Nanobody substitutions against a fungal single-stranded DNA-binding protein

The target, single-stranded DNA-binding protein from leotiomyceta: MTLVGRLGADPELTDTGKGQVIKYVVGTSYGPKENRQTSWFRVASFAPEGSPQRDLVMGLTKGTLVYLEGDATMRTYEDSDGKKQSSLSLVQTKVEVLKRPQPKEEEIAPEAANA

The starting nanobody, numbered sequentially along its chain: QVQLVESGGGLVQAGGSLRLSCAASGRTSRVFAMGWFRQAQGKEREFVATIDLRDGKTYYTNSVKGRFTISRDDATNTVYLQMNSLKPEDTAIYYCAALAGAFELITFDEIFYDYWGQGTQVTVSS

All structures and binding changes here are computed predictions, not measurements.

1. What does I111H do in the binder's CDR3? The variant is predicted to bind worse. Ile111 only grazes the target's Val21, Lys23, Ala44 and Val91, and with histidine the binder has no reliable placement. A polar ring may suit this largely nonpolar spot poorly.

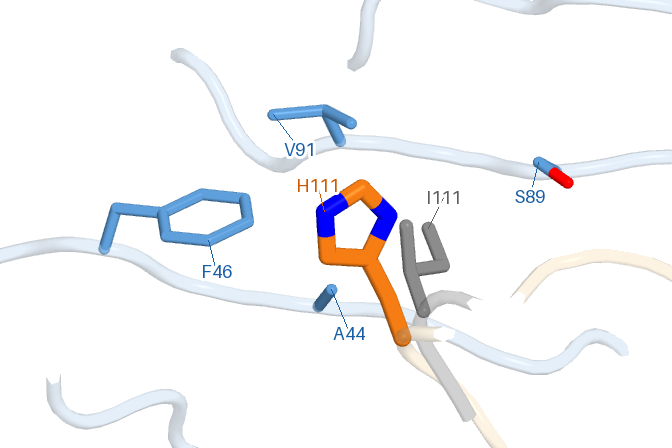
I111H near target Ala44, Phe46 and Val91, with the old side chain gray, the new one orange and target residues blue. The close-ups each come from a single predicted structure, whose polar contacts are dashed; only those that persist from model to model count as bonds in the text.

2. How does A102P, also in CDR3, fare? Predicted binding improves, making this the best design so far. Proline gives up alanine's backbone hydrogen bond to target Glu12. The binder also loses Arg30's salt bridge to Glu12 and Phe112's backbone bond to target Lys23, while its Thr58 gains one to target Ser80. Proline may help by stiffening the loop.

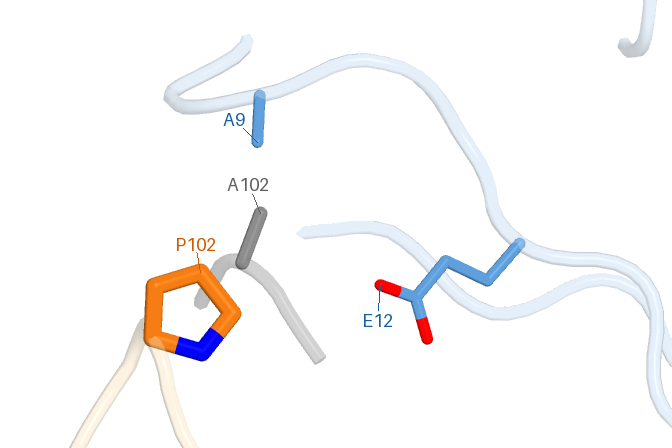
A102P beside target Ala9 and Glu12.

3. With Pro102 in place, what comes of F108L in CDR3? It is predicted to bind worse. Phe108 rests against the target's Arg75, Tyr77 and Ser87, whereas leucine keeps only Tyr77, and the binder's framework Phe47 loses its own contact with that tyrosine. A broad aromatic face seems to cover this patch better.

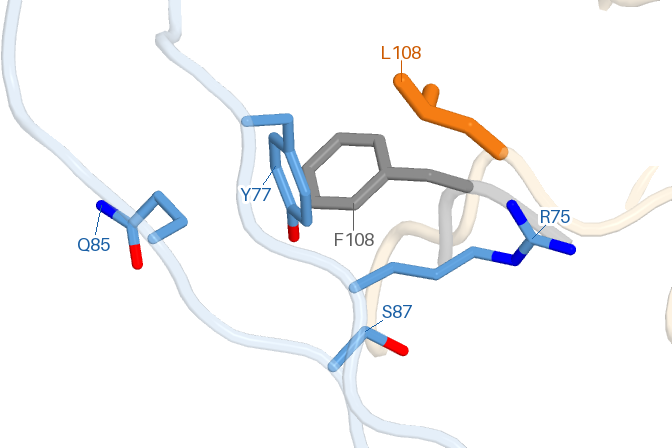
F108L with target Arg75, Tyr77 and Ser87.

4. What follows from combining F32K in CDR1 with K57N and Y59V in CDR2? Predicted binding is about the same, and none is kept. Asn57 lacks lysine's salt bridges to target Asp79 and Asp81, and Lys32 loses a faint contact with target Arg42. Val59 adds packing on target Tyr77, and binder Phe108 gains a backbone bond to target Ser87, so gains and losses may cancel.

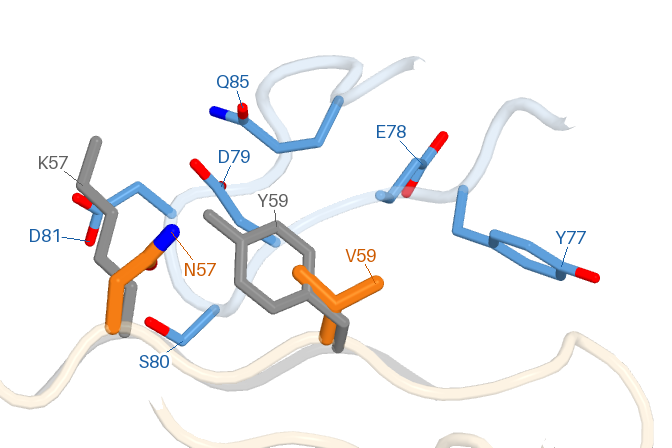
Y59V and K57N near target Tyr77, Asp79, Asp81 and Gln85.

5. What is the effect of F103E in CDR3? The model expects worse binding. Phe103 lies against the target's Gly8, Val25 and Trp40, with a backbone hydrogen bond to Arg42. Glutamate retains only Val25 and Trp40, nonpolar neighbors that probably make its charge costly.

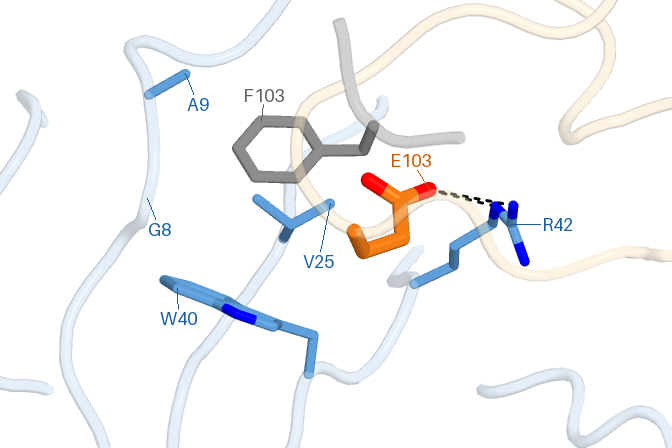
F103E with target Gly8, Val25, Trp40 and Arg42.

6. How do K57R in CDR2 and P102I and E110L in CDR3 fare together? This round is predicted to bind worse. Arg57 preserves the salt bridges to target Asp79 and Asp81 but stops packing on Asp79. Ile102 packs on target Ala9, and binder Arg30 regains target Glu12, while Leu110 forfeits a salt bridge to target Lys18. No one substitution can be blamed.

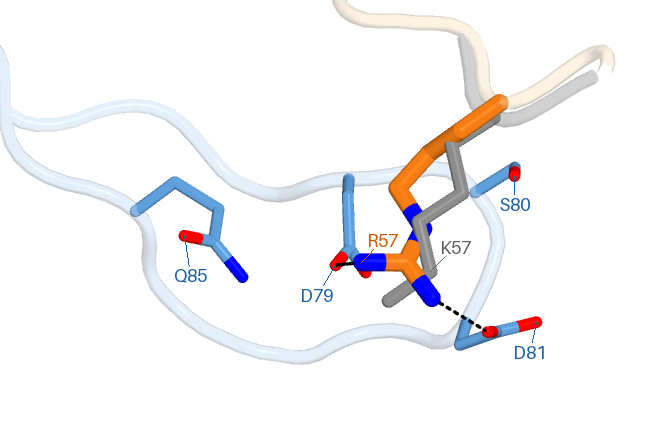
K57R beside target Asp79 and Asp81.

7. What happens with F103I? The design is predicted to bind better and becomes the best so far. Isoleucine keeps the packing on target Val25 and Trp40, though not the Gly8 contact or the Arg42 bond, and binder Phe108 gains a backbone bond to target Ser87. A compact hydrophobic side chain may let the loop settle more favorably.

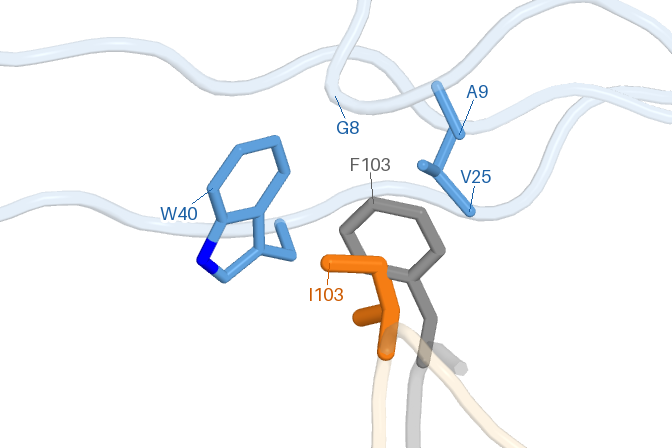
F103I next to target Val25 and Trp40.

8. Starting from Pro102 and Ile103, what do A100G, I103F and E104G do to CDR3? Predicted binding is far worse. Positions 100 and 104 make no lasting target contact before or after. Phe103 reaches target Gly8 again, but binder Phe108 loses its packing on target Gln85 and its bond to Ser87. The returning ring could be responsible, as could a loop loosened by glycines.

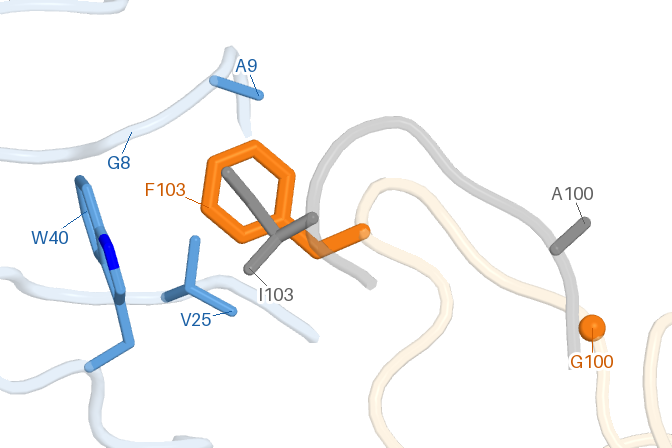
I103F and A100G, with target Gly8, Val25 and Trp40.

9. What does removing a methyl group in CDR3, through T107S, do? The result is predicted to bind far worse. Thr107 packs against target Arg42, while serine merely brushes Arg42 and Ser87. Neighboring Phe108 again loses target Gln85 and its Ser87 bond, suggesting that threonine supports the loop in this particular design.

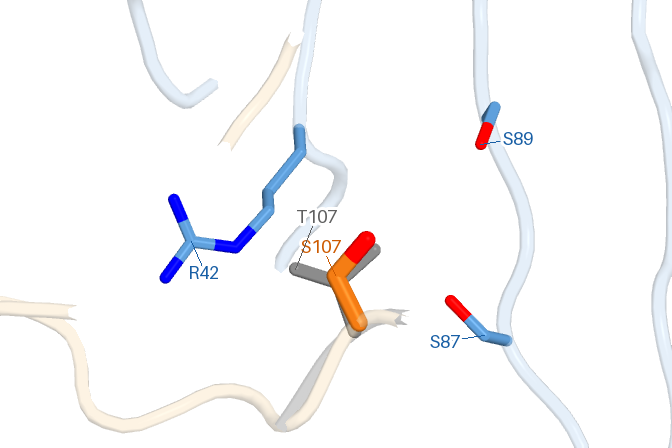
T107S near target Arg42 and Ser87.

10. Where does D109L in CDR3 lead? It leads to far worse predicted binding. Asp109 packs on target Ser89 and hydrogen-bonds to it. Leucine's side chain cannot form that bond, and the modelled binding position becomes uncertain, so this site probably needs a polar partner.

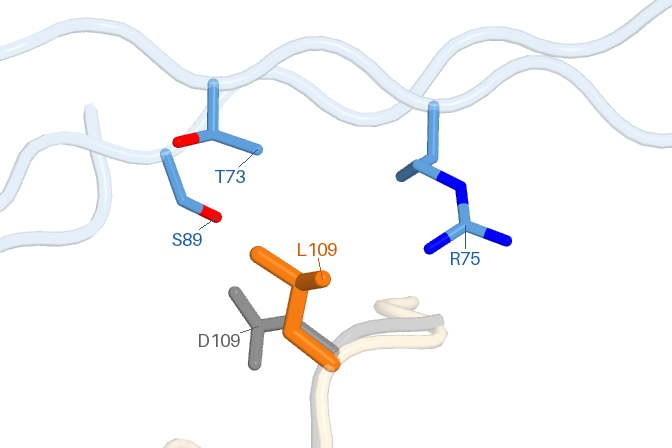
D109L with target Arg75 and Ser89.

11. What about Y59F in CDR2 together with A100G and T107S in CDR3? The combination is predicted to bind better and is carried forward whole. Phe59 keeps tyrosine's packing on target Asp79 and Gln85 and adds Tyr77 and Glu78. Gly100 and Ser107 only skim target Arg42, and binder Phe108 loses Gln85 but retains its Ser87 bond. T107S alone was harmful, so its effect depends on context; the wider packing of Phe59 is a plausible benefit, but is not isolated.

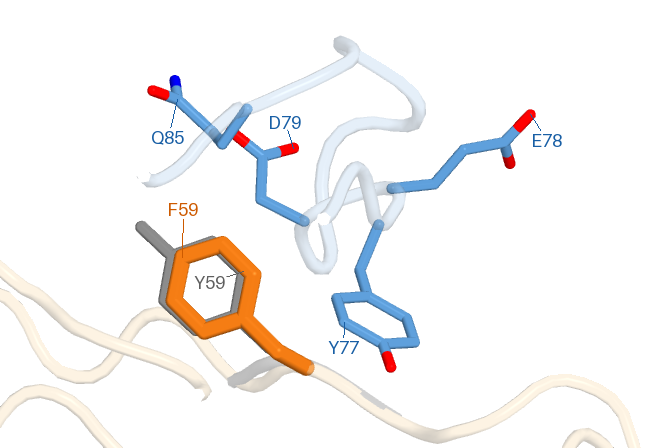
Y59F with target Tyr77, Glu78, Asp79 and Gln85.

12. How does this design respond to T58L in CDR2 with G100E and F112E in CDR3? It is predicted to bind far worse. Leu58 keeps the backbone bonding to target Ser80, and Glu100 finds no steady partner. Glu112 gains a salt bridge to target Arg42 and hydrogen bonds to Lys23 and Ser89, but gives up phenylalanine's packing on Lys23, Val43 and Ala44. Binder Pro102, Leu105 and Ile111 also lose packing, which the polar gains apparently cannot repay.

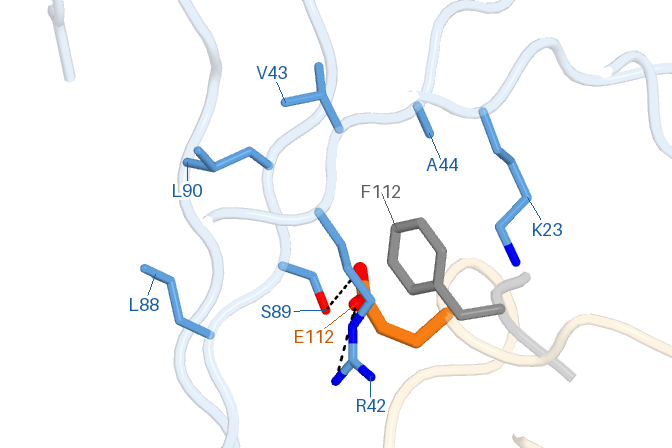
F112E among target Lys23, Arg42, Val43, Ala44 and Ser89.

13. What does adding a hydroxyl in CDR1, through F32Y, bring? Predicted binding falls sharply. Tyr32 hydrogen-bonds to target Arg42, which phenylalanine hardly reached. However, binder Ile103 loses the backbone bond to Arg42 that it makes in the best design so far, Pro102 leaves target Ala9, and Phe108 cedes its bond with target Ser87 to Ile106. The new bond seems to unsettle CDR3.

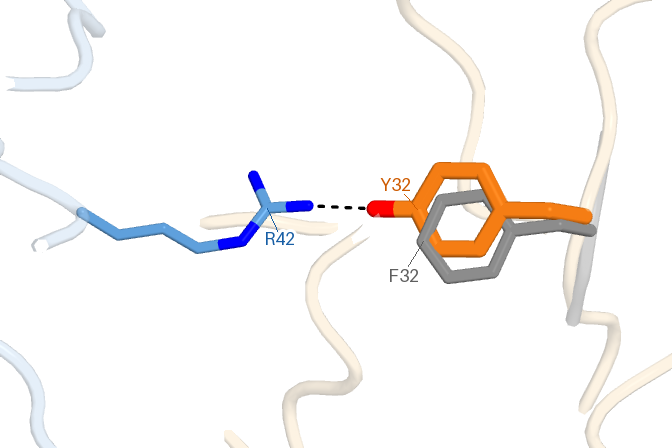
F32Y beside target Arg42.

14. What does I103F do on its own? The variant is predicted to bind far worse. Both side chains pack on target Val25 and Trp40, but with phenylalanine the backbone bond from 103 to Arg42 disappears. So do binder Phe108's bond to target Ser87 and Asp109's to Ser89. As in round 7, isoleucine is preferred, perhaps because the ring displaces the loop.

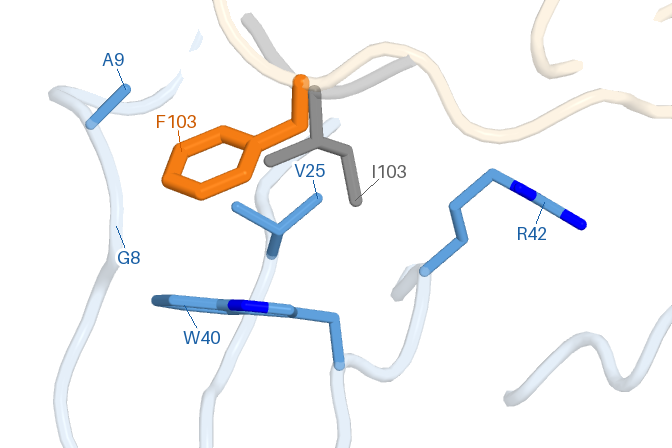
I103F with target Val25, Trp40 and Arg42.

15. How does L99K in CDR3 turn out? Far worse binding is predicted. Leu99 has only a glancing contact with target Arg42, yet lysine leaves the complex without a trustworthy arrangement. Repulsion from the arginine or lost hydrophobic support for the loop could explain it.

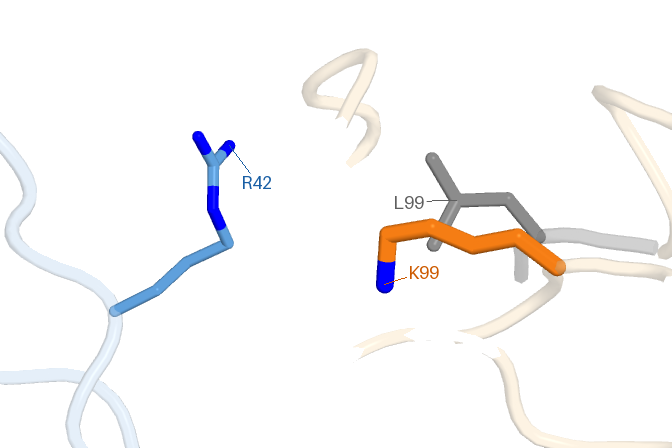
L99K near target Arg42.

16. What results from V31T in CDR1 with I103P and E104S in CDR3? The trio is predicted to bind worse. Positions 31 and 104 have no steady target contact either way. Pro103 keeps target Val25 and the Arg42 bond but trades packing on Trp40 for Arg42. Binder Pro102 loses target Ala9 and Phe108 its bond to Ser87, pointing to a shifted loop.

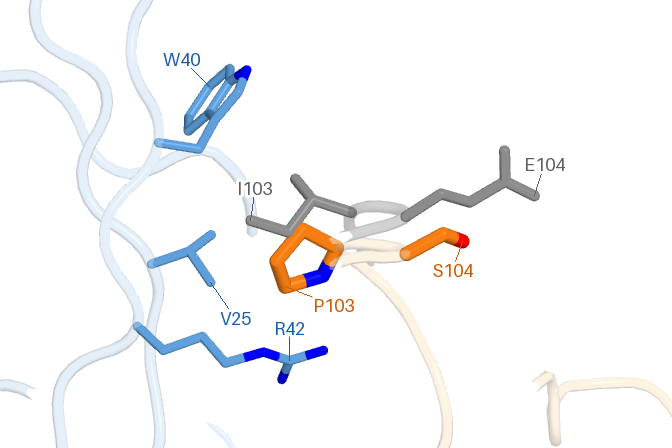
I103P and E104S, with target Val25, Trp40 and Arg42.

17. What do V31T, F59Y and S107N, one in each CDR, do together? Predicted binding is essentially unchanged, and they are not adopted. Thr31 makes no lasting target contact, and Tyr59 lets go of target Tyr77 and Glu78. Asn107 packs on target Arg42 and Ser87 and hydrogen-bonds to Ser89, which may offset that loss.

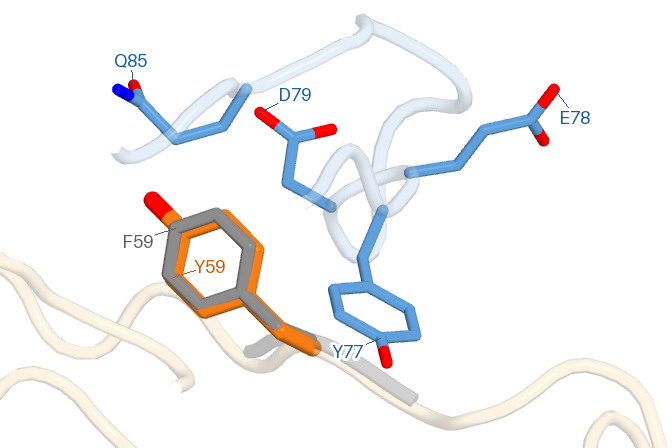
F59Y with target Tyr77, Glu78, Asp79 and Gln85.

The best design overall comes from round 11 and carries Y59F, A100G, A102P, F103I and T107S. Its modelled interface is confident, and it is predicted to bind far better than the start.

Its sequence is: QVQLVESGGGLVQAGGSLRLSCAASGRTSRVFAMGWFRQAQGKEREFVATIDLRDGKTFYTNSVKGRFTISRDDATNTVYLQMNSLKPEDTAIYYCAALGGPIELISFDEIFYDYWGQGTQVTVSS

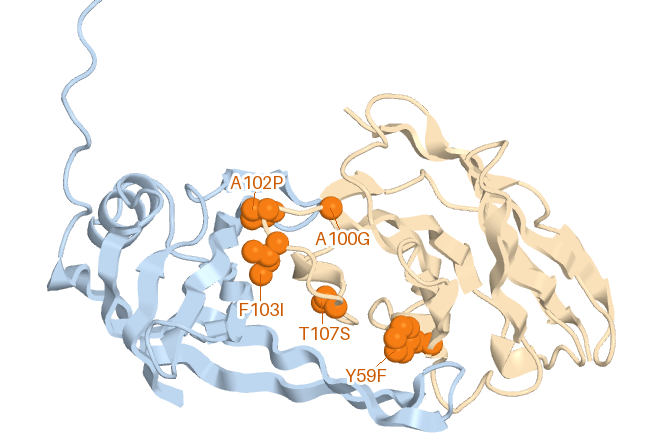
The whole final complex, with the target pale blue, the binder pale orange and side chains that differ from the start as orange spheres.

The predictions favor a binder whose CDR3 lies against the target's strands. They favor proline at binder position 102 and isoleucine at 103, against target Ala9, Val25 and Trp40, and aromatic rings at 108, over target Arg75, Tyr77 and Ser87, and at 112, over target Lys23 and Arg42 through Ala44. Asp109 supplies a polar anchor to target Ser89 and Arg75, while positions 99 and 111 do best with their original hydrophobic residues. In CDR2, Phe59 and Lys57 suit the target's Tyr77 to Asp81 stretch with packing and positive charge, though neither was tested alone.

The predictions argue against phenylalanine or glutamate at 103, leucine at 108 or 109, lysine at 99, histidine at 111 and tyrosine at 32. Serine at 107 succeeded only alongside other substitutions. Above all, they disfavor new polar contacts that cost CDR3 its packing and backbone bonds.